Side-chain choices for a minibinder against a Campylobacterota acyltransferase

The chemical problem at this site is to cover exposed hydrophobic side chains while accommodating the charged and polar groups among them, which are costly to strip of water unless they get a new partner. The surface, made mostly of loops, belongs to acyl-[acyl-carrier-protein]--UDP-N-acetylglucosamine O-acyltransferase from Campylobacterota. The binder is a helical protein of 66 residues.

Target sequence: MSQNQNNIHSSVIIENGAKIASNVIIGPFCHIGKNVELKDGVILQSNIILRGKLEVDEGVKIFSFSTIGSDISDIKIGEKTHIREFTQIGAQESEDGSNKKIIIGANNFLMGYVQVFSGVELGDFCIVTNAVRLYENVKCQDRVILGGFSVIEANNTIGTGVMIGGASVVDSDIPPFMLVEGNKATIKGLNAIGLRRRLENRGDIEDIKAVFKKILGDGADKILAQEIADTNPNEFIKKLASFVASSNIK

Starting binder: GPSAAEREAQFLMFQELLELIADTFEDPKHMKELEELLKEFIRKFGGLPSARLQIKVVREFIERFR

Modelled complex:
Amino acid sequence: MSQNQNNIHSSVIIENGAKIASNVIIGPFCHIGKNVELKDGVILQSNIILRGKLEVDEGVKIFSFSTIGSDISDIKIGEKTHIREFTQIGAQESEDGSNKKIIIGANNFLMGYVQVFSGVELGDFCIVTNAVRLYENVKCQDRVILGGFSVIEANNTIGTGVMIGGASVVDSDIPPFMLVEGNKATIKGLNAIGLRRRLENRGDIEDIKAVFKKILGDGADKILAQEIADTNPNEFIKKLASFVASSNIK
Amino acid sequence: GPSAAEREAQFLMFQELLELIADTFEDPKHMKELEELLKEFIRKFGGLPSARLQIKVVREFIERFR
């Protein structure tokens, strides 16, 4: 296979200090900062700016006109994550002046015009659709799906398997496996579609519904949630209950 | 315009497409199922203006993932 130099367009600017694996492909008009590391199989399409301390793991694809980082940022992007056009990750000044580390996990699909602010942690296998904004210190667990044009307000945690409907504004922690929508977003019920695709025993969805009603039906019942988390053998129910017991849910 | 029931059906089926995109990203064997579901989505909802962006999202995934 061709070496690094043959795969890097002549218009690319690579600052002294960057670490670039030999099989990385970099298209026209990209700028790679001195503290950037691009691992095996990374592809940068064109017109991409990478700044600050940045580790881009194996097989990540970044599409044109995306900007990742600032001079003071610290960002890690996990393997095989795709980042579509015009997406900005840690590239803008945060409203609170922070520059906390951003961690984006593996196998995520970030669509176009996404904005990810300082301190965001995104797990694995998430779908972040067009124009979603993840404000400071937002934490999305694995397999979260964020509908287009949605906003997750700062300092909120989105539990595993949550589906957030398009054009939503989320201003609270959201427990695992919920379907949420609206501005301001409210829990509409379980993400039954996602659960049915993941559950080994599809009948368990009725048990999960019953727990949801018990611990969230009349507002969060953290004491009951902790008891269920301690005693129920079902892994999905334990995740839901543990989250409710420890979270700030509005 | 579409009824409330039709809008809910469109919303739920698009959620299924997004879940299937996530599955396909993890394991490409699901690509055929994704393409079939997209065809059915287009058949049911393709005439609605609100479906244009939804269809574009799924098509962009399929084209860029391959």

All structures and binding effects described here are computed, and none is measured. Each variant is made from the working design, meaning the best one so far, and compared with it.

Variant 1. F11K makes the binder stickier toward the target in the prediction. On helix 1, the phenylalanine rests against the target's L179, whereas the lysine forms a salt bridge with the target's E181. A charge pair appears to be worth more here than the hydrophobic contact, although other contacts shift too, including loss of the bridge from binder R64 to target E85. F11K is carried forward.

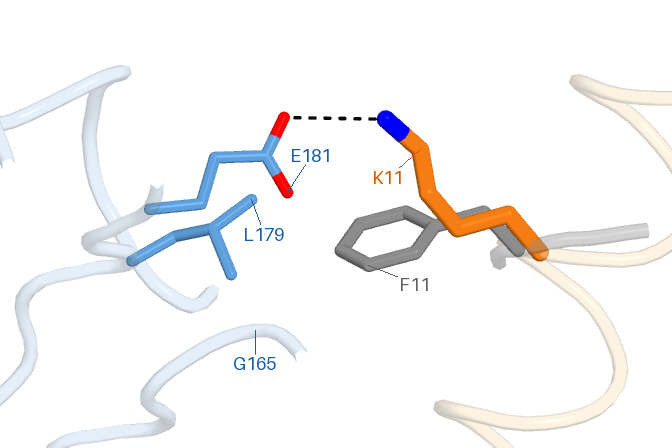
F11K is shown near target G165, L179 and E181, with the old side chain in gray, the new one in orange and target residues in blue. Each close-up shows one of several predicted models, with close polar atoms joined by dashes; only those that persist from model to model count as bonds in the text.

Variant 2. The change under evaluation is E60N, and the result is predicted to bind about as tightly as the working design. This helix 3 glutamate pairs with the target's R84, which the shorter, neutral asparagine hardly reaches. That salt bridge may add little net benefit, as is common when charges are already well solvated. E60 stays.

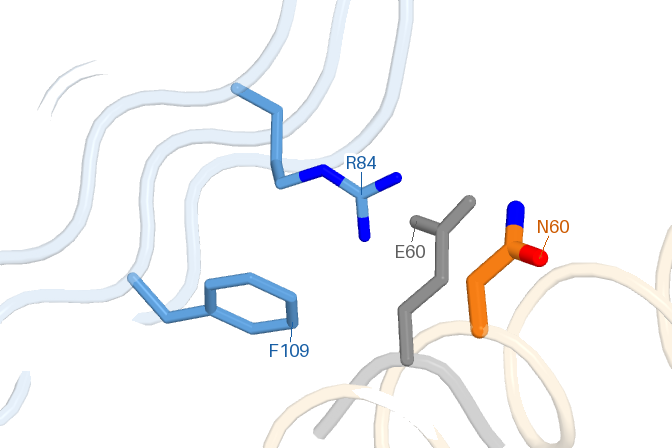
E60N is shown beside target R84 and F109.

Variant 3. The variant with E16L and E33L is expected to bind less strongly. At position 16 on helix 1, leucine touches the target's I193, as glutamate does. At position 33 on helix 2, it gives up a salt bridge to the target's R197 and finds no lasting contact in return. That loss is a plausible cause, but neither change is tested alone. Both are dropped.

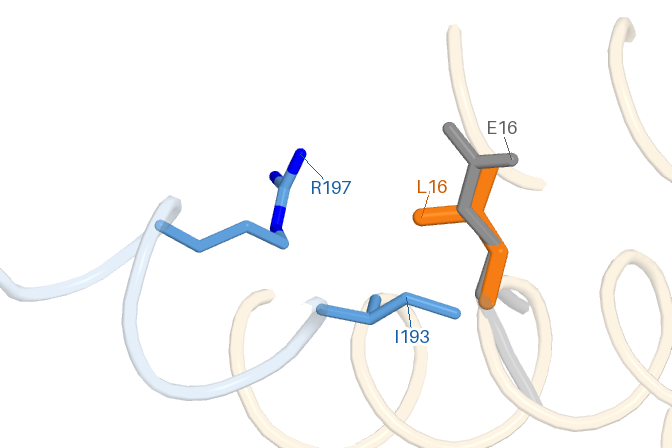
E16L is shown with target I193 and R197.

Variant 4. Following K11R and L18W, predicted binding is greatly reduced. Arginine preserves the bridge to the target's E181. On helix 1, L18 contacts the target's I145, while tryptophan also meets the target's M111, I127 and T129. The large ring may crowd the interface despite touching more of it, though a cost from arginine cannot be excluded. The working design keeps K11 and L18.

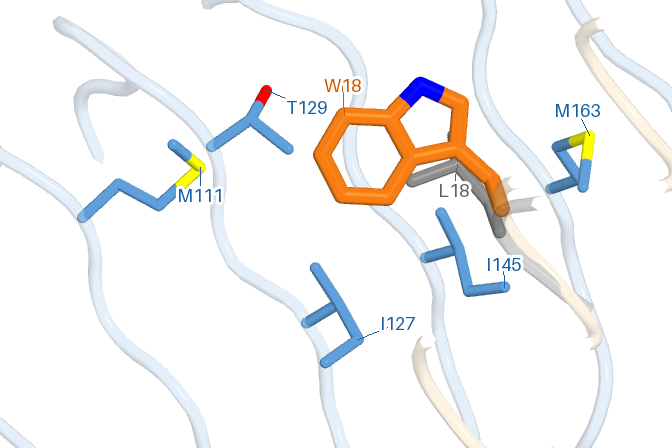
L18W is shown among target M111, I127, T129, I145 and M163.

Variant 5. Together, A22Q and R64D render the modelled binder stickier. The helix 1 alanine only grazes the target. Glutamine lies against target I127, R143 and I145, and hydrogen bonds to R198 and to the backbone of F125 and R143. On helix 3, R64 touches the target's H82; aspartate keeps that contact, reaches the target's F63 and forms a salt bridge with its R84. Both changes plausibly give polar target groups a suitable partner, so the credit cannot be divided. Both are carried forward.

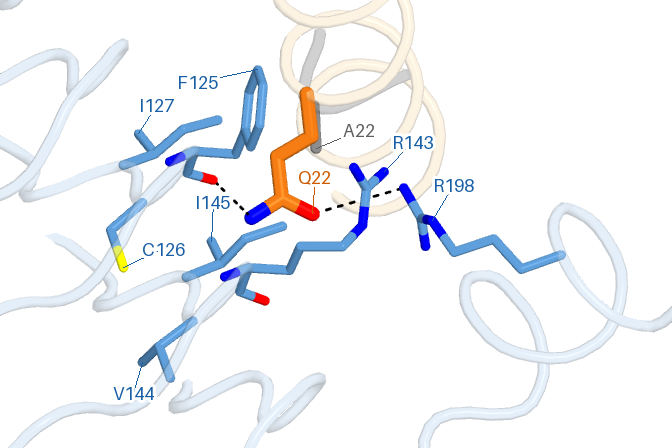
A22Q is shown with target residues including F125, I127, R143, I145 and R198.

Variant 6. Next is V57N, which gives a tighter predicted binder than the working design. Valine on helix 3 sits against the target's M111. Asparagine retains that contact and adds a hydrogen bond to the target's N130, which valine's side chain cannot make. This probably helps, perhaps along with a new hydrogen bond from binder Q15 to target N191. V57N joins the working design.

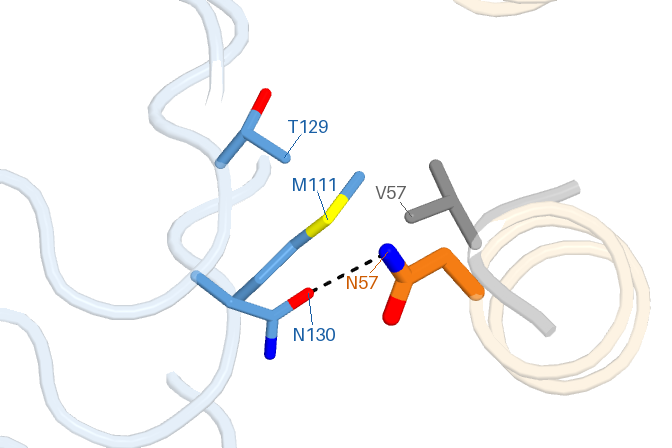
V57N is shown beside target M111, T129 and N130.

Variant 7. The Q22R variant is predicted to bind less strongly. Arginine keeps the hydrogen bond to the backbone of target R143 but loses those to F125 and R198, and it puts a positive charge beside R143. The binder's E19 and D23 also lose their salt bridges to target R198. Repulsion and a disrupted polar network are the likely costs, and Q22 stays.

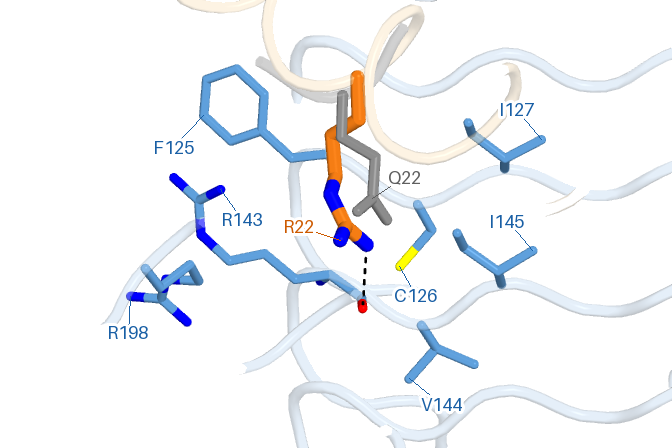
Q22R is shown with target residues including F125, R143, I145 and R198.

Variant 8. With L18F and E33D, computed binding is reduced. Phenylalanine keeps leucine's contacts with target I127 and I145 and adds M111. Aspartate has the same charge as glutamate but is a carbon shorter, and the bridge to target R197 disappears. Either extra bulk at 18 or lost reach at 33 could be responsible, echoing variants 4 and 3 respectively. Neither change is kept.

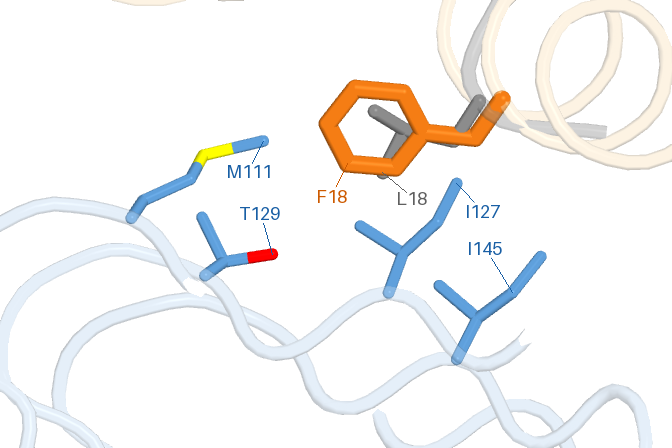
L18F is shown among target M111, I127, T129 and I145.

Variant 9. E60W leaves the binder less sticky in the model. Tryptophan still lies against the target's R84, but removes both the salt bridge to it and the like-charge approach to target E85. Since asparagine gives up that bridge with little effect in an earlier working design, the bulky hydrophobic ring in a charged neighbourhood is the more likely problem. E60 is retained.

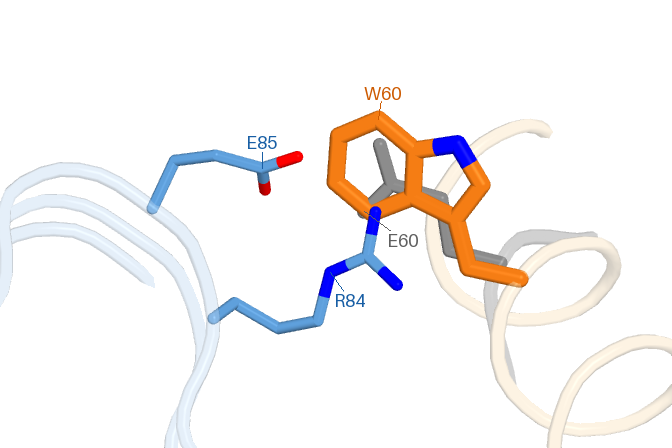
E60W is shown beside target R84 and E85.

Variant 10. Here the change is Q22D, and the result is a looser predicted binder than the working design. Aspartate touches target F125 and I127 but makes none of glutamine's hydrogen bonds, and binder E19 loses its hydrogen bond to target N191. An acid might look attractive near the target's arginines, but it seems to lack the reach and the hydrogen bond donor that glutamine supplies. Q22 remains.

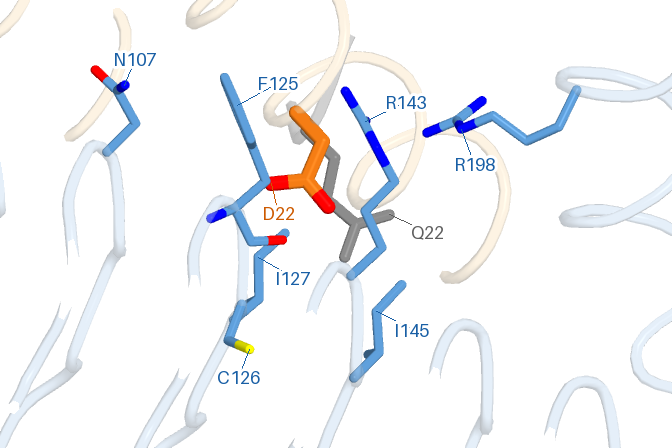
Q22D is shown with target residues including F125, I127, R143 and R198.

Variant 11. The L12A variant is expected to bind about as strongly as the working design. Leucine on helix 1 leans on the target's I193, which alanine only brushes. That contact appears dispensable, possibly because the binder's Q15 and E16 also cover this isoleucine. The working design keeps L12.

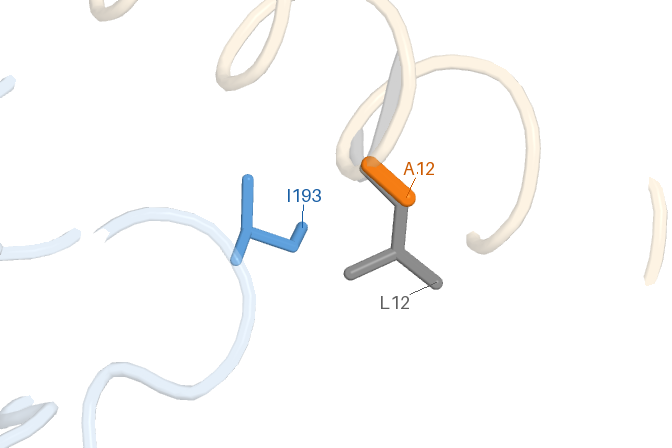
L12A is shown next to target I193.

Variant 12. Following F61I, predicted binding is reduced. Both side chains on binder helix 3 contact the target's F109, so the local contacts do not explain the difference. A flat aromatic ring may fit there better than a branched side chain. Elsewhere, binder F25 loses touch with target H82, and binder E16 with target I193, which may reflect a shift in seating. F61 stays.

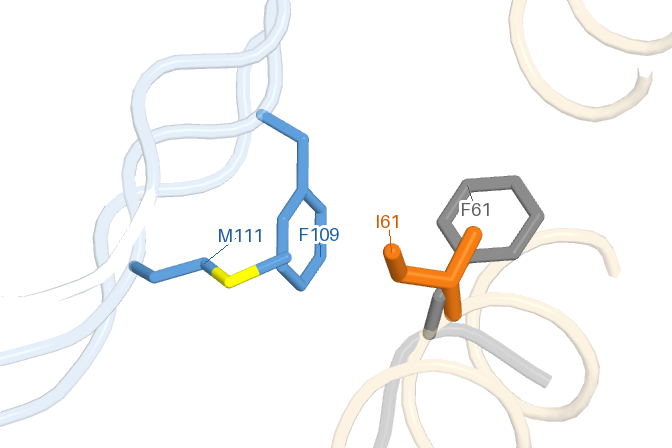
F61I is shown beside target F109 and M111.

Variant 13. Combining Q22D and D64A renders the modelled binder less sticky. Aspartate at 22 again forfeits glutamine's hydrogen bonds. Alanine at 64 keeps a backbone hydrogen bond with target K61 and the contact with target F63, but loses the bridge to target R84. Q22D is already unfavorable alone, so this says little about the cost of D64A. Neither is adopted.

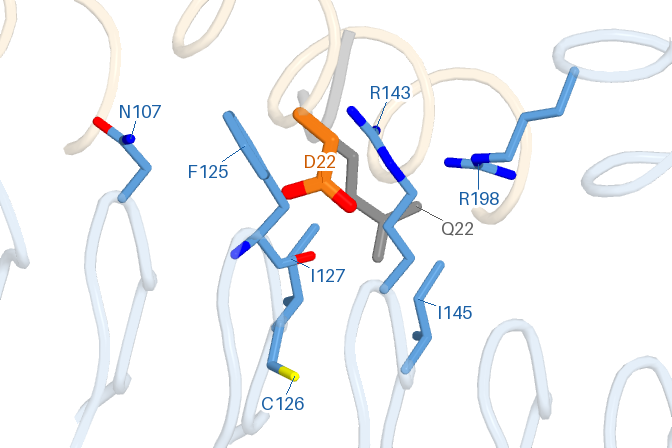
Q22D is shown with target residues including N107, F125, I127 and R143.

Variant 14. Q22P is evaluated next, and it yields a looser predicted binder than the working design. Proline touches target F125 and I127 without any of glutamine's hydrogen bonds, a deficit it shares with aspartate. It also lacks a backbone NH and may strain helix 1. The change is not kept.

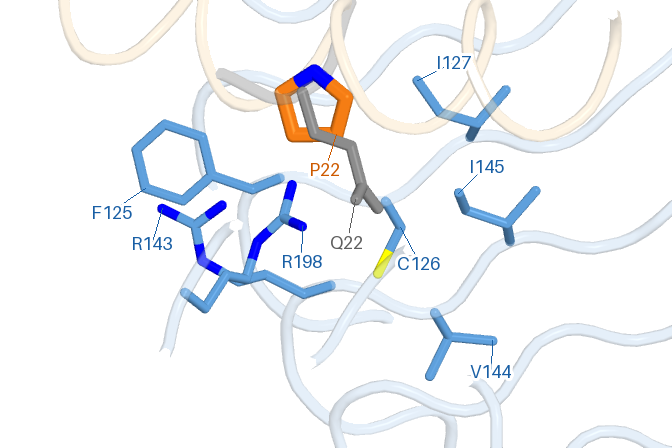
Q22P is shown with target residues including F125, I127, R143 and I145.

Variant 15. The D23L variant is predicted to bind about as strongly as the working design. Aspartate on helix 1 forms salt bridges with target R197 and R198, while leucine rests against the same residues. Contact with their hydrocarbon stems may offset the lost charge pairing, as may a new bridge from binder E16 to target R197. D23 stays.

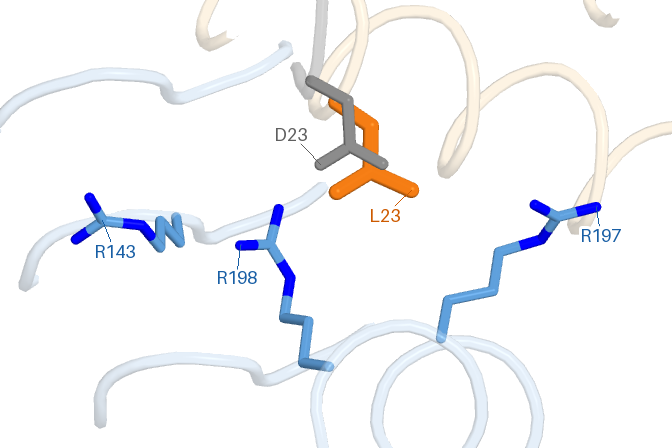
D23L is shown with target R143, R197 and R198.

The best design overall is variant 6, carrying F11K, A22Q, V57N and R64D. It is predicted to bind far better than the start, and its interface is modelled with confidence.

Final binder: GPSAAEREAQKLMFQELLELIQDTFEDPKHMKELEELLKEFIRKFGGLPSARLQIKNVREFIEDFR

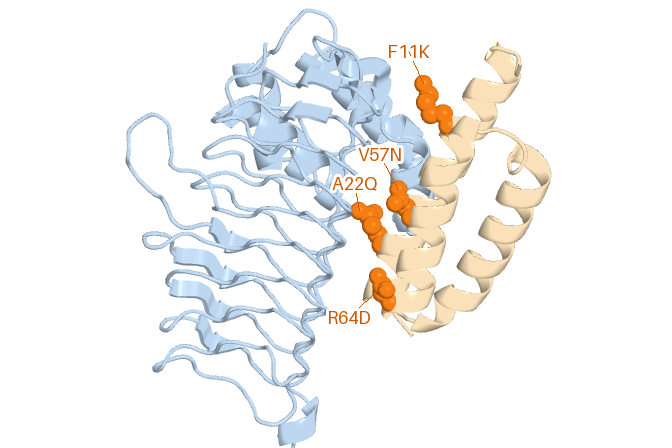
The final complex is shown with the target in pale blue, the binder in pale orange and the side chains that differ from the start as orange spheres.

For this target, the predictions favor a hydrophobic contact surface interspersed with well-placed polar groups. The binder's L18, I21, F25 and F61 cover the patch around target F109, F125, I127 and I145. Phenylalanine is preferred to isoleucine at binder position 61. Glutamine is the favored residue of those tried at 22, apparently because its amide reaches both the target backbone and R198. Asparagine beats valine at 57, where it can bond to target N130.

The favored designs also match the target's charges: binder K11 faces E181, while binder E19, E26, E33 and D64 face arginines. The evidence for E33 and D64 comes only from paired changes, and that for E19, I21, F25 and E26 from modelled contacts alone. There is room for alanine at binder position 12, leucine at 23 and asparagine at 60, each taken singly. The predictions argue against arginine, aspartate or proline at 22 and tryptophan at 60, and, less certainly, against an aromatic ring at 18 or a side chain at 33 that cannot pair with the target's R197.